Editing a minibinder against a bacterial DinB superfamily protein

The target was a bacterial protein of the DinB superfamily. Its binding site combined histidine-rich and aromatic helical surfaces with neighbouring loops, one of them largely hydrophobic. All structures and effects on binding described here came from computational prediction, with no laboratory testing.

Target sequence: MASSLIGVLKILFTRDLTKLREEISRYENEENLWRVAPGTTNSGGNLCLHLIGNLNTYIAAEFGGTGYVRDRAHEFAGKDIPVAELLVMIDRTIVDVNKGLDEVAEEQLLQDYPQLVFAEKTTTEYFLVHLAGHLSYHLGQINYHRRMLEAG

Starting binder, 64 residues: QTVTFIGKAVKHFLKVLREPPSAENAGYIRLLEALLALDPDDDATFEVPEEDAEAIQRKVEELI

Predicted starting complex, target first:
Amino acid sequence: MASSLIGVLKILFTRDLTKLREEISRYENEENLWRVAPGTTNSGGNLCLHLIGNLNTYIAAEFGGTGYVRDRAHEFAGKDIPVAELLVMIDRTIVDVNKGLDEVAEEQLLQDYPQLVFAEKTTTEYFLVHLAGHLSYHLGQINYHRRMLEAG
Amino acid sequence: QTVTFIGKAVKHFLKVLREPPSAENAGYIRLLEALLALDPDDDATFEVPEEDAEAIQRKVEELI
């Protein structure tokens, strides 16, 4: 039986948010989470906060009605948040993203995503697939941030 | 060639690019601010050179 797009997306978001959780927990020196590596603009900790804010805004709040209010400035200016707290935030995000995706009806996928986030409106399915790619993109940046800063 | 930006989208792009501000984004921010200085309405339309529009959109896609 073929999986629905929503079913596939729930698998991918859970997989990659679980990988994010693992990457954050693998920092040997928690201070490194908040350092900006040479030649880059964002720390791994700030990219983690950004992913949490992005997904809670565009999936959990939009479709799941969580009431999440994004603080974009904190995503990029926050620092020294304990790893244990970040892990709790990621775990909550997994739950709320899956609940939000459960509220997306199949006919909504071909309709415009409700918010204008790019120069033109996109379909909901296009934007959801974009968000899955966006998560994977930043996850890769976080992986390299950790490896570069903790190389011996 | 040009791409049309709507004022509402320009305001959203500025919010995305300003947090955090960086030297990489400064030129894009100045361009978008100049557009809104000409017409701050959400429904305003602006013709943006294609290479600038593409660069702005790629950065927004990365940071939203």
């Amino acid at each position: 039986m073929a999986s629905s797009l929503i079913g596939v997306l729930k698998i991918l978001f859970t997989r990659d948010l679980t990988k994010l959780r693992e990457e954050i927990s693998r920092y040997e020196n928690e201070e490194n989470l908040w350092r900006v590596a040479p030649g880059t603009t964002n720390s791994g900790g700030n990219l983690c906060l950004h992913l949490i804010g992005n997904l809670n805004t565009y999936i959990a709040a939009e479709f799941g009605g969580t009431g999440y209010v994004r603080d974009r400035a904190h995503e990029f200016a926050g620092k020294d948040i304990p790893v244990a707290e970040l892990l709790v935030m990621i775990d909550r995000t997994i739950v709320d993203v899956n609940k939000g995706l459960d509220e997306v009806a199949e006919e909504q996928l071909l309709q415009d995503y409700p918010q204008l986030v790019f120069a033109e409106k996109t379909t909901t399915e296009y934007f959801l697939v974009h968000l899955a790619g966006h998560l994977s993109y930043h996850l890769g940046q976080i992986n390299y941030h950790r490896r570069m800063l903790e190389a011996g | 060639q040009t791409v049309t930006f709507i004022g509402k989208a320009v305001k959203h792009f500025l919010k995305v690019l300003r947090e955090p501000p960086s030297a990489e984004n400064a030129g894009y921010i100045r361009l978008l601010e100049a557009l809104l200085a000409l017409d701050p309405d959400d429904d305003a339309t602006f013709e943006v050179p294609e290479e600038d529009a593409e660069a702005i959109q790629r950065k927004v896609e990365e940071l939203i």

At the start, the binder's first strand, first helix and last helix met the target's Val117, Phe118 and Ala119. Binder Val16, Glu19 and Pro20 lay along target Arg72, Ala73 and Phe76, while the binder's C-terminal end reached target His130, His134, Tyr137 and His138. Each variant was compared with the parent sequence, meaning the best design up to that point.

Variant 1. E62M underperformed the parent sequence in silico. In the binder's last helix, Glu62 had hydrogen-bonded to target Tyr137 and, through its backbone, to His134 and His138. Methionine still lay against Tyr137 but kept only the His138 bond. Binder Leu63 gained contact with target Phe76, which apparently did not make up for the lost polar interactions.

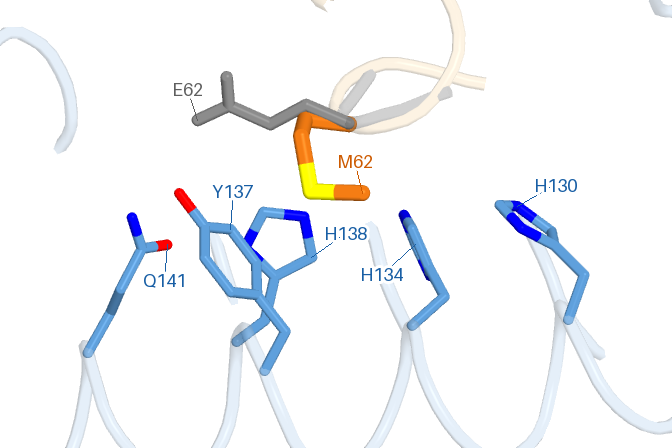
E62M near target His134, Tyr137 and His138, with the old side chain gray, the new one orange and target residues blue. Dashes in these pictures mark polar contacts in a single prediction; the text goes by what most predictions agree on, which may be fewer bonds.

Variant 2. With K15H/E62K, the design underperformed in silico. No reliable binding arrangement emerged. Lys15, in the binder's first helix, had only grazed target Arg72, so reversing the charge on the well-connected Glu62 was the likelier cause, though the edits were not separated.

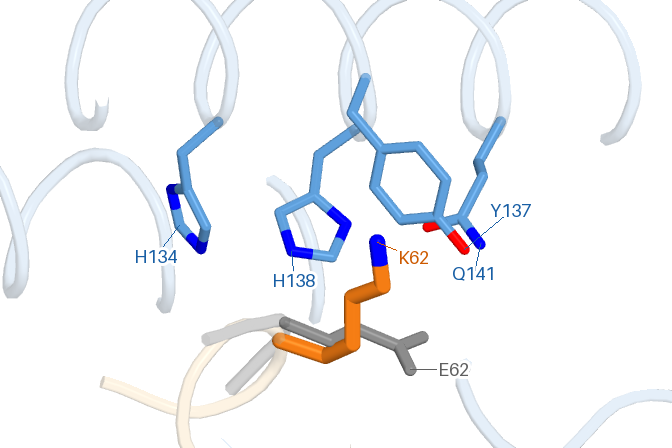
E62K beside target His134, Tyr137, His138 and Gln141.

Variant 3. A9E/L63V underperformed by a wide margin in silico. The binder could not be placed with confidence. Its first-helix Ala9 had sat at the edge of target Leu116, Phe118 and Ala119, an unwelcoming place for a charge. Leu63 had bonded to target Arg72 through its backbone, which a beta-branched valine might have distorted. Either edit could have been responsible.

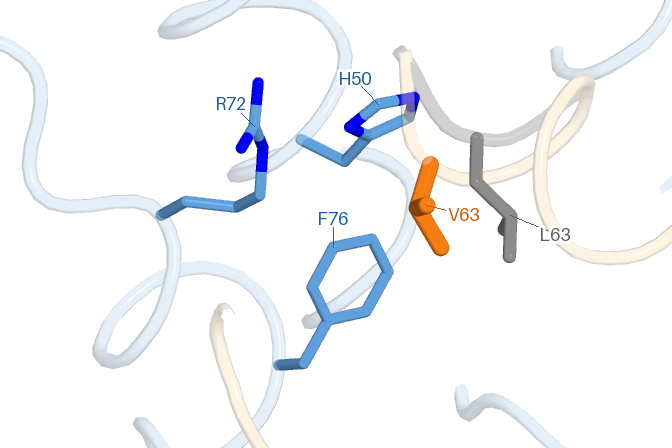
L63V with target His50, Arg72 and Phe76.

Variant 4. L17M/V60L also underperformed heavily in silico. Binder Leu17, in the first helix, had made no consistent target contact, while Val60, in the last, had rested against target Phe118. The variant's placement was uncertain. A larger residue at 60 may have crowded the interface, or methionine may have disturbed the binder's own packing.

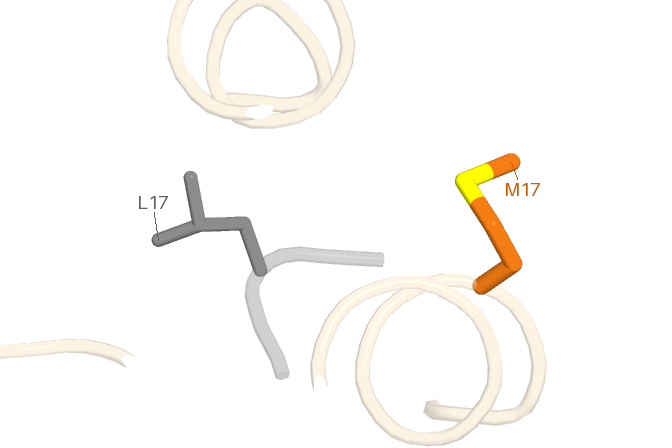
L17M overlaid on the earlier design's pose, with no target residue close enough to draw.

Variant 5. H12N/E19R/Q57M outperformed the parent sequence in silico. In the binder's first helix, Asn12 traded histidine's packing on target Val117 for a hydrogen bond to the backbone of Leu116, a natural job for an amide. Loop residue Arg19 kept glutamate's contacts with target Arg72 and Ala73, and Met57 in the last helix loosened its contact with target Ala119. The new bond was a plausible but unisolated benefit. All three edits were carried forward.

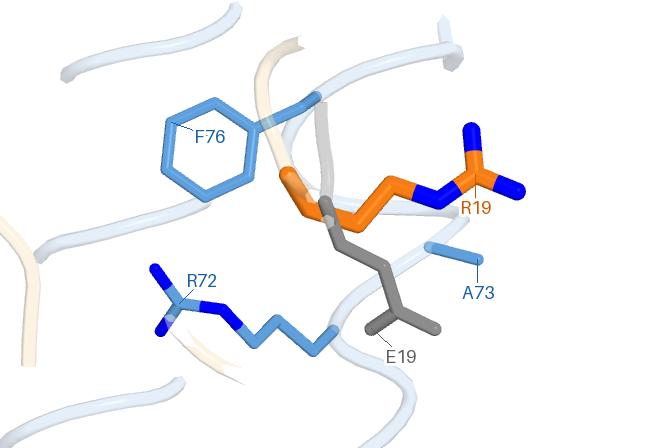
E19R alongside target Arg72, Ala73 and Phe76.

Variant 6. L63N, a single edit, underperformed badly in silico. The backbone bond from binder position 63 to target Arg72 survived, but neighbouring Glu62 lost its hydrogen bond to target Tyr137. Leucine's hydrophobic bulk and helical preference may have helped seat the binder's end in a way that asparagine could not.

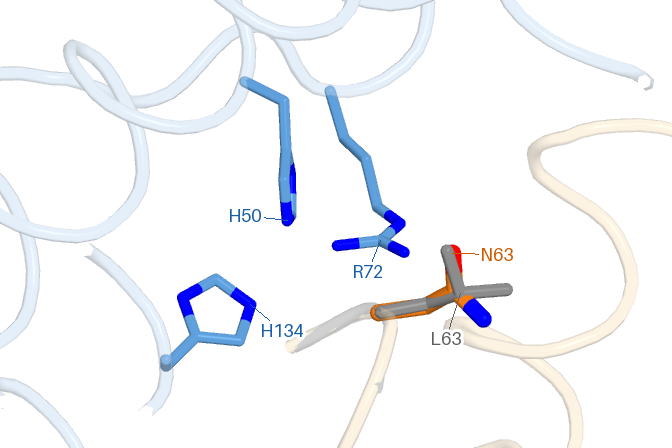
L63N among target His50, Arg72 and His134.

Variant 7. For V16E/R19I, the result was severe underperformance in silico. Binder Val16 and Arg19 had both packed against target Arg72 and bonded to it through their backbones. Glutamate might seem a good partner for arginine, yet the variant had no dependable docked position. Losing valine's nonpolar surface or adding a branched loop residue could each have upset the fit.

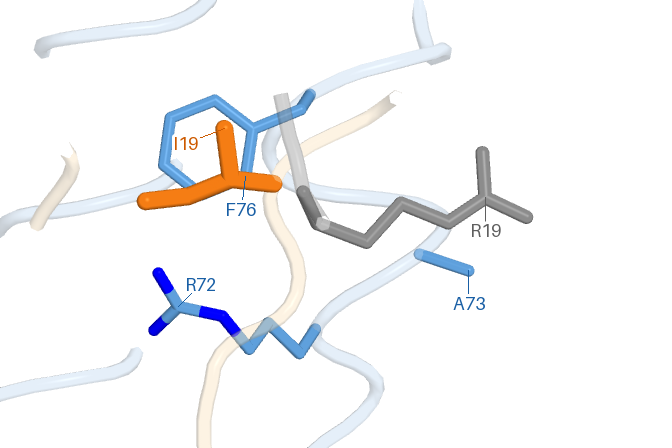
R19I overlaid on the earlier design's pose, near target Arg72, Ala73 and Phe76.

Variant 8. A9W/P20H greatly underperformed the parent sequence in silico. Its binding geometry was unresolved. Tryptophan may have been too large for the space between binder position 9 and target Leu116, Phe118 and Ala119. The second edit removed a rigid loop proline that had rested on target Thr41 and Phe76, so bulk could not be blamed alone.

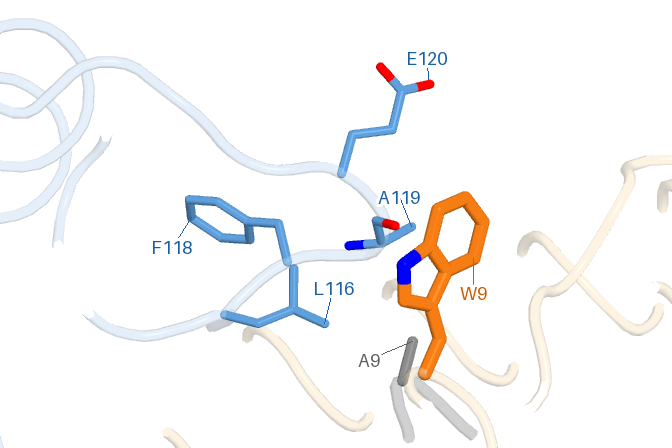
A9W facing target Leu116, Phe118, Ala119 and Glu120.

Variant 9. N12H/R19E/E62D underperformed in silico. Binder His12 gave up the bond to target Leu116 for packing and a hydrogen bond at Val117, and Glu19 added a bond to the backbone of target Ala73. Asp62 kept its backbone bonds to target His134 and His138 but lost the bond to Tyr137, perhaps because it was too short. No single edit could be assigned the decline.

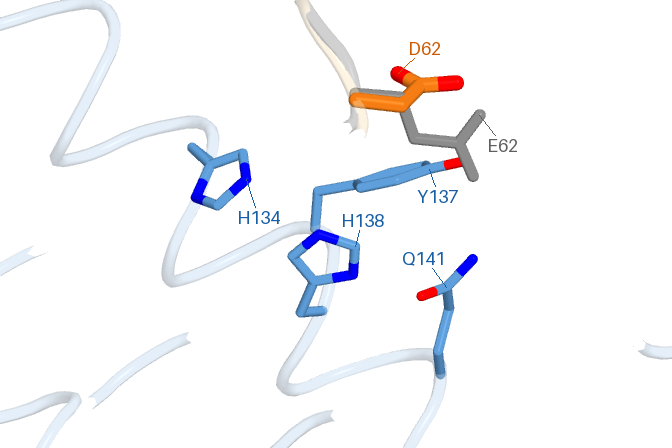
E62D next to target His134, Tyr137 and His138.

Variant 10. A9E/L63I underperformed sharply in silico. As in variant 3, a charge beside the target's hydrophobic loop came with a beta-branched residue at binder position 63, and no credible complex resulted. Restoring leucine's size with isoleucine was not enough, but the shared Glu9 prevented a verdict on isoleucine itself.

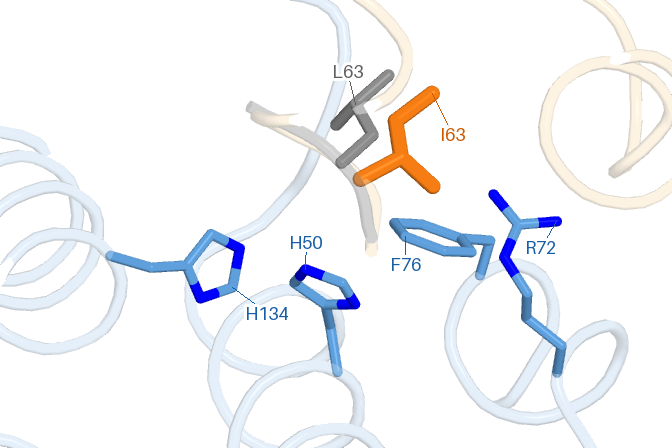
L63I with target His50, Arg72, Phe76 and His134.

Variant 11. On its own, E62G underperformed by a large margin in silico. The binder no longer had a well-defined placement. Glycine removed the side chain that had met target Tyr137, and its flexibility probably loosened the helical backbone that had bonded to His134 and His138.

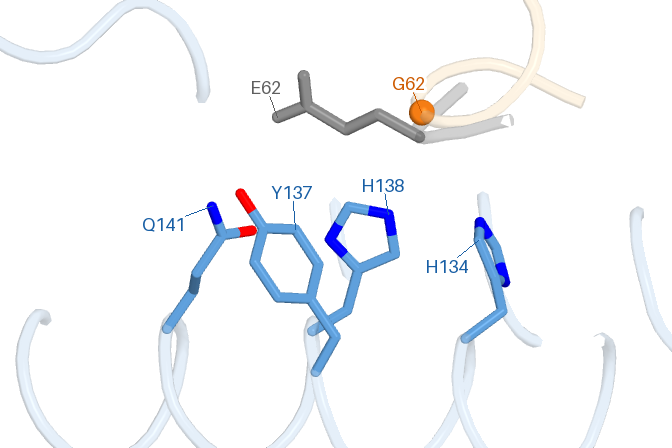
E62G opposite target His134, Tyr137 and His138.

Variant 12. P20E fell far behind, underperforming the parent sequence in silico. This time the binder's proline was replaced alone, and that sufficed to leave the docking uncertain. Its ring had likely both shaped the loop and offered a nonpolar face to target Thr41 and Phe76, roles poorly suited to a flexible, charged glutamate.

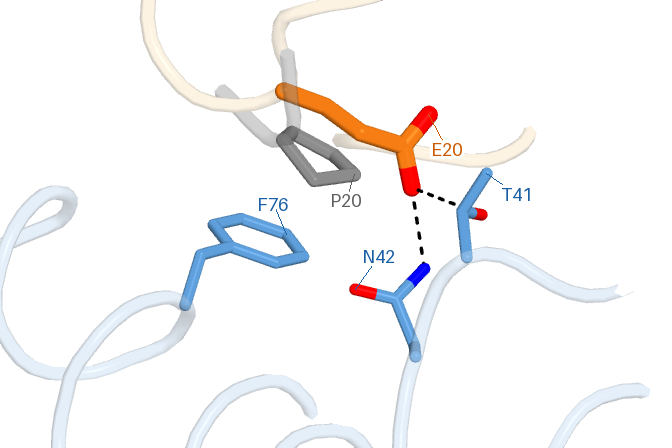
P20E near target Thr41, Asn42 and Phe76.

Variant 13. With R19H/E61A, the design outperformed the parent sequence in silico. Binder His19 preserved the contacts with target Arg72 and Ala73. Ala61, in the last helix, lost glutamate's packing on target Phe118 and His130 but kept a backbone bond to His130. The contacts did not explain the gain, though less positive charge beside Arg72 or alanine's helical preference might have helped. Both edits were kept.

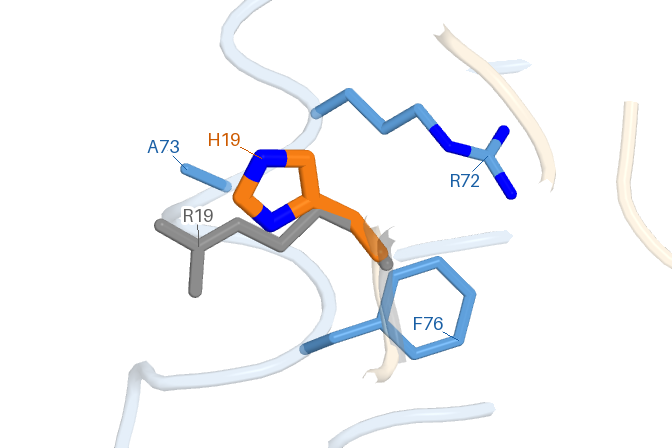
R19H beside target Arg72, Ala73 and Phe76.

Variant 14. F5K underperformed dramatically in silico. Phe5, on the binder's first strand, had packed against target Ala119, and with lysine there the binder could not be confidently positioned. The aromatic ring probably supplied hydrophobic cover for that loop and may also have supported the binder's fold.

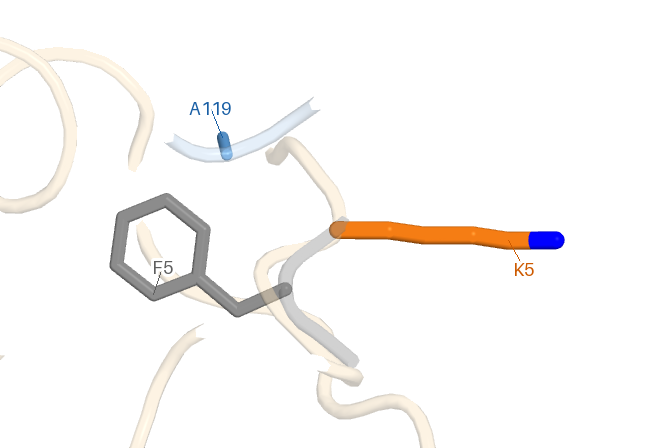
F5K overlaid on the earlier design's pose, near target Ala119.

Variant 15. E62N underperformed the parent sequence in silico. Like aspartate earlier, asparagine retained the backbone bonds to target His134 and His138 and lay against Tyr137 without hydrogen-bonding to it. Binder Val60 also lost contact with target Phe118. This isolated edit suggested that polarity alone could not replace glutamate's reach and charge.

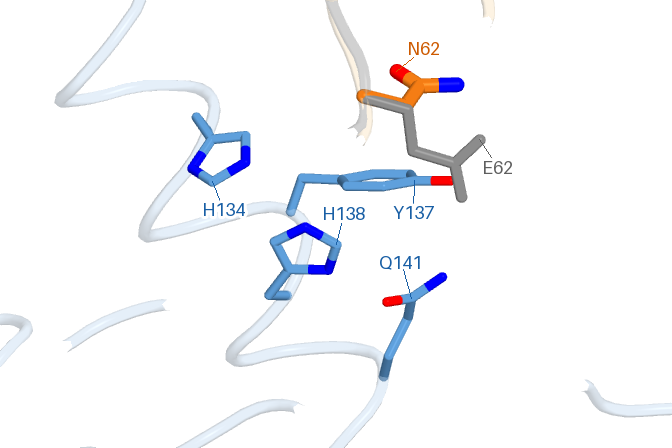
E62N with target His134, Tyr137 and His138.

Variant 16. Large underperformance in silico followed F13S/E62Q. No trustworthy arrangement was found. Phe13, in the binder's first helix, had packed against target Phe118 and Ala119, and serine removed most of that nonpolar surface. This looked more disruptive than neutralising Glu62, although neither edit was tested alone.

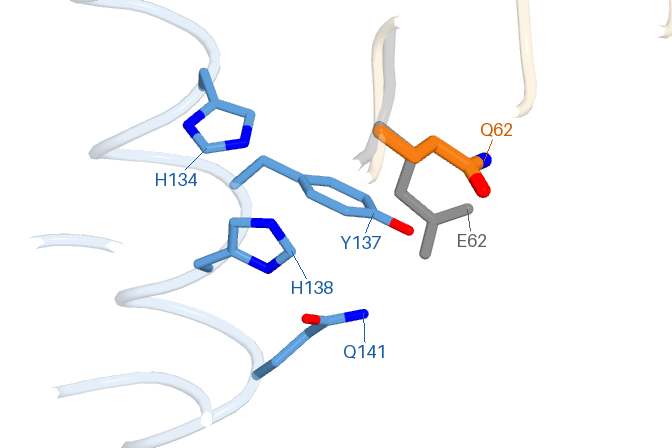
E62Q near target His134, Tyr137, His138 and Gln141.

Variant 17. N12H/H19E, restoring two starting residues, underperformed in silico. Binder His12 again engaged target Val117 instead of Leu116, and Glu19 again bonded to the backbone of target Ala73. Elsewhere, binder Val60 lost target Phe118 and Ala61 lost its bond to target His130. With Glu62 untouched this time, the result favored Asn12 and His19 as a pair.

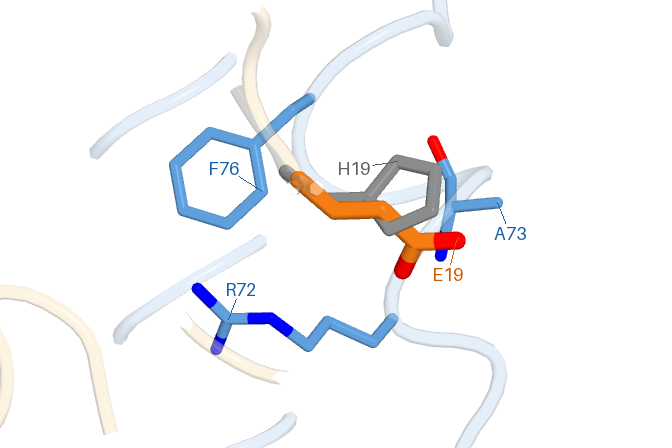
H19E alongside target Arg72, Ala73 and Phe76.

Variant 18. S22T outperformed the parent sequence in silico and was kept. Binder loop residue Ser22 had made no consistent target contact, whereas threonine just brushed target Thr41. Binder His19 gained packing on target Phe76, while Val60 lost Phe118. The added methyl group may have helped by settling the loop against the target.

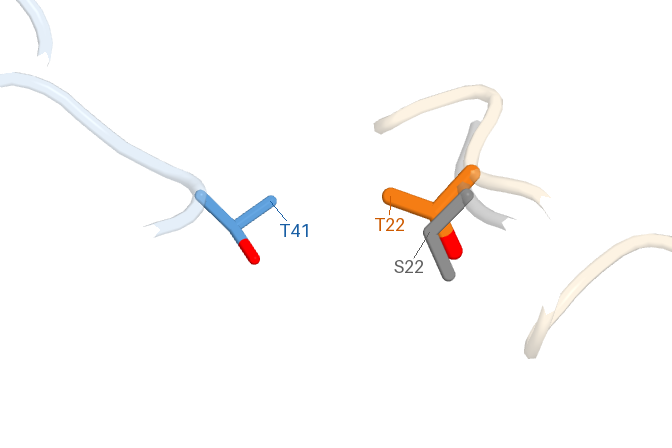
S22T next to target Thr41.

The best design overall was variant 18, carrying H12N/E19H/S22T/Q57M/E61A relative to the start. It far outperformed the starting binder in silico, and its interface was predicted with confidence.

Final sequence: QTVTFIGKAVKNFLKVLRHPPTAENAGYIRLLEALLALDPDDDATFEVPEEDAEAIMRKVAELI

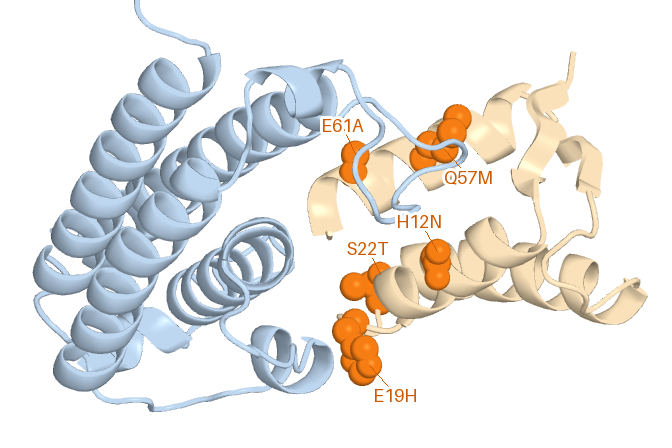
The final complex, with the target pale blue, the binder pale orange and side chains that differ from the start shown as orange spheres.

Overall, the predictions favored nonpolar cover for the target's loop from Leu116 to Ala119, supplied by binder Phe5 and Phe13, with Asn12 bonding to the loop's backbone. Small alanines at binder positions 9 and 61 suited that region, although their evidence came from combined edits. Along target Arg72, Ala73, Phe76 and Thr41, the favored binder residues were a compact Val16, His19, a rigid Pro20 and, at the edge, Thr22.

At the binder's C-terminal end, the predictions favored Glu62 against target Tyr137, with its backbone bonded to His134 and His138. Its hydrogen bond to Tyr137 was not evident in the final model, so that bond alone probably did not explain the preference. Hydrophobic Leu63 met target Arg72 and Phe76. Ile64, never edited, packed against target Tyr58, Val117, Phe118 and Phe127 and made backbone bonds to Asn54 and Arg70.

The clearest things to avoid, for predicted binding, were a charge in place of binder Phe5 or Pro20, a small polar residue in place of Leu63, and replacement of Glu62, especially by glycine. Charge or bulk at position 9 and loss of Phe13 or Val16 also looked unfavorable, though those edits were never isolated.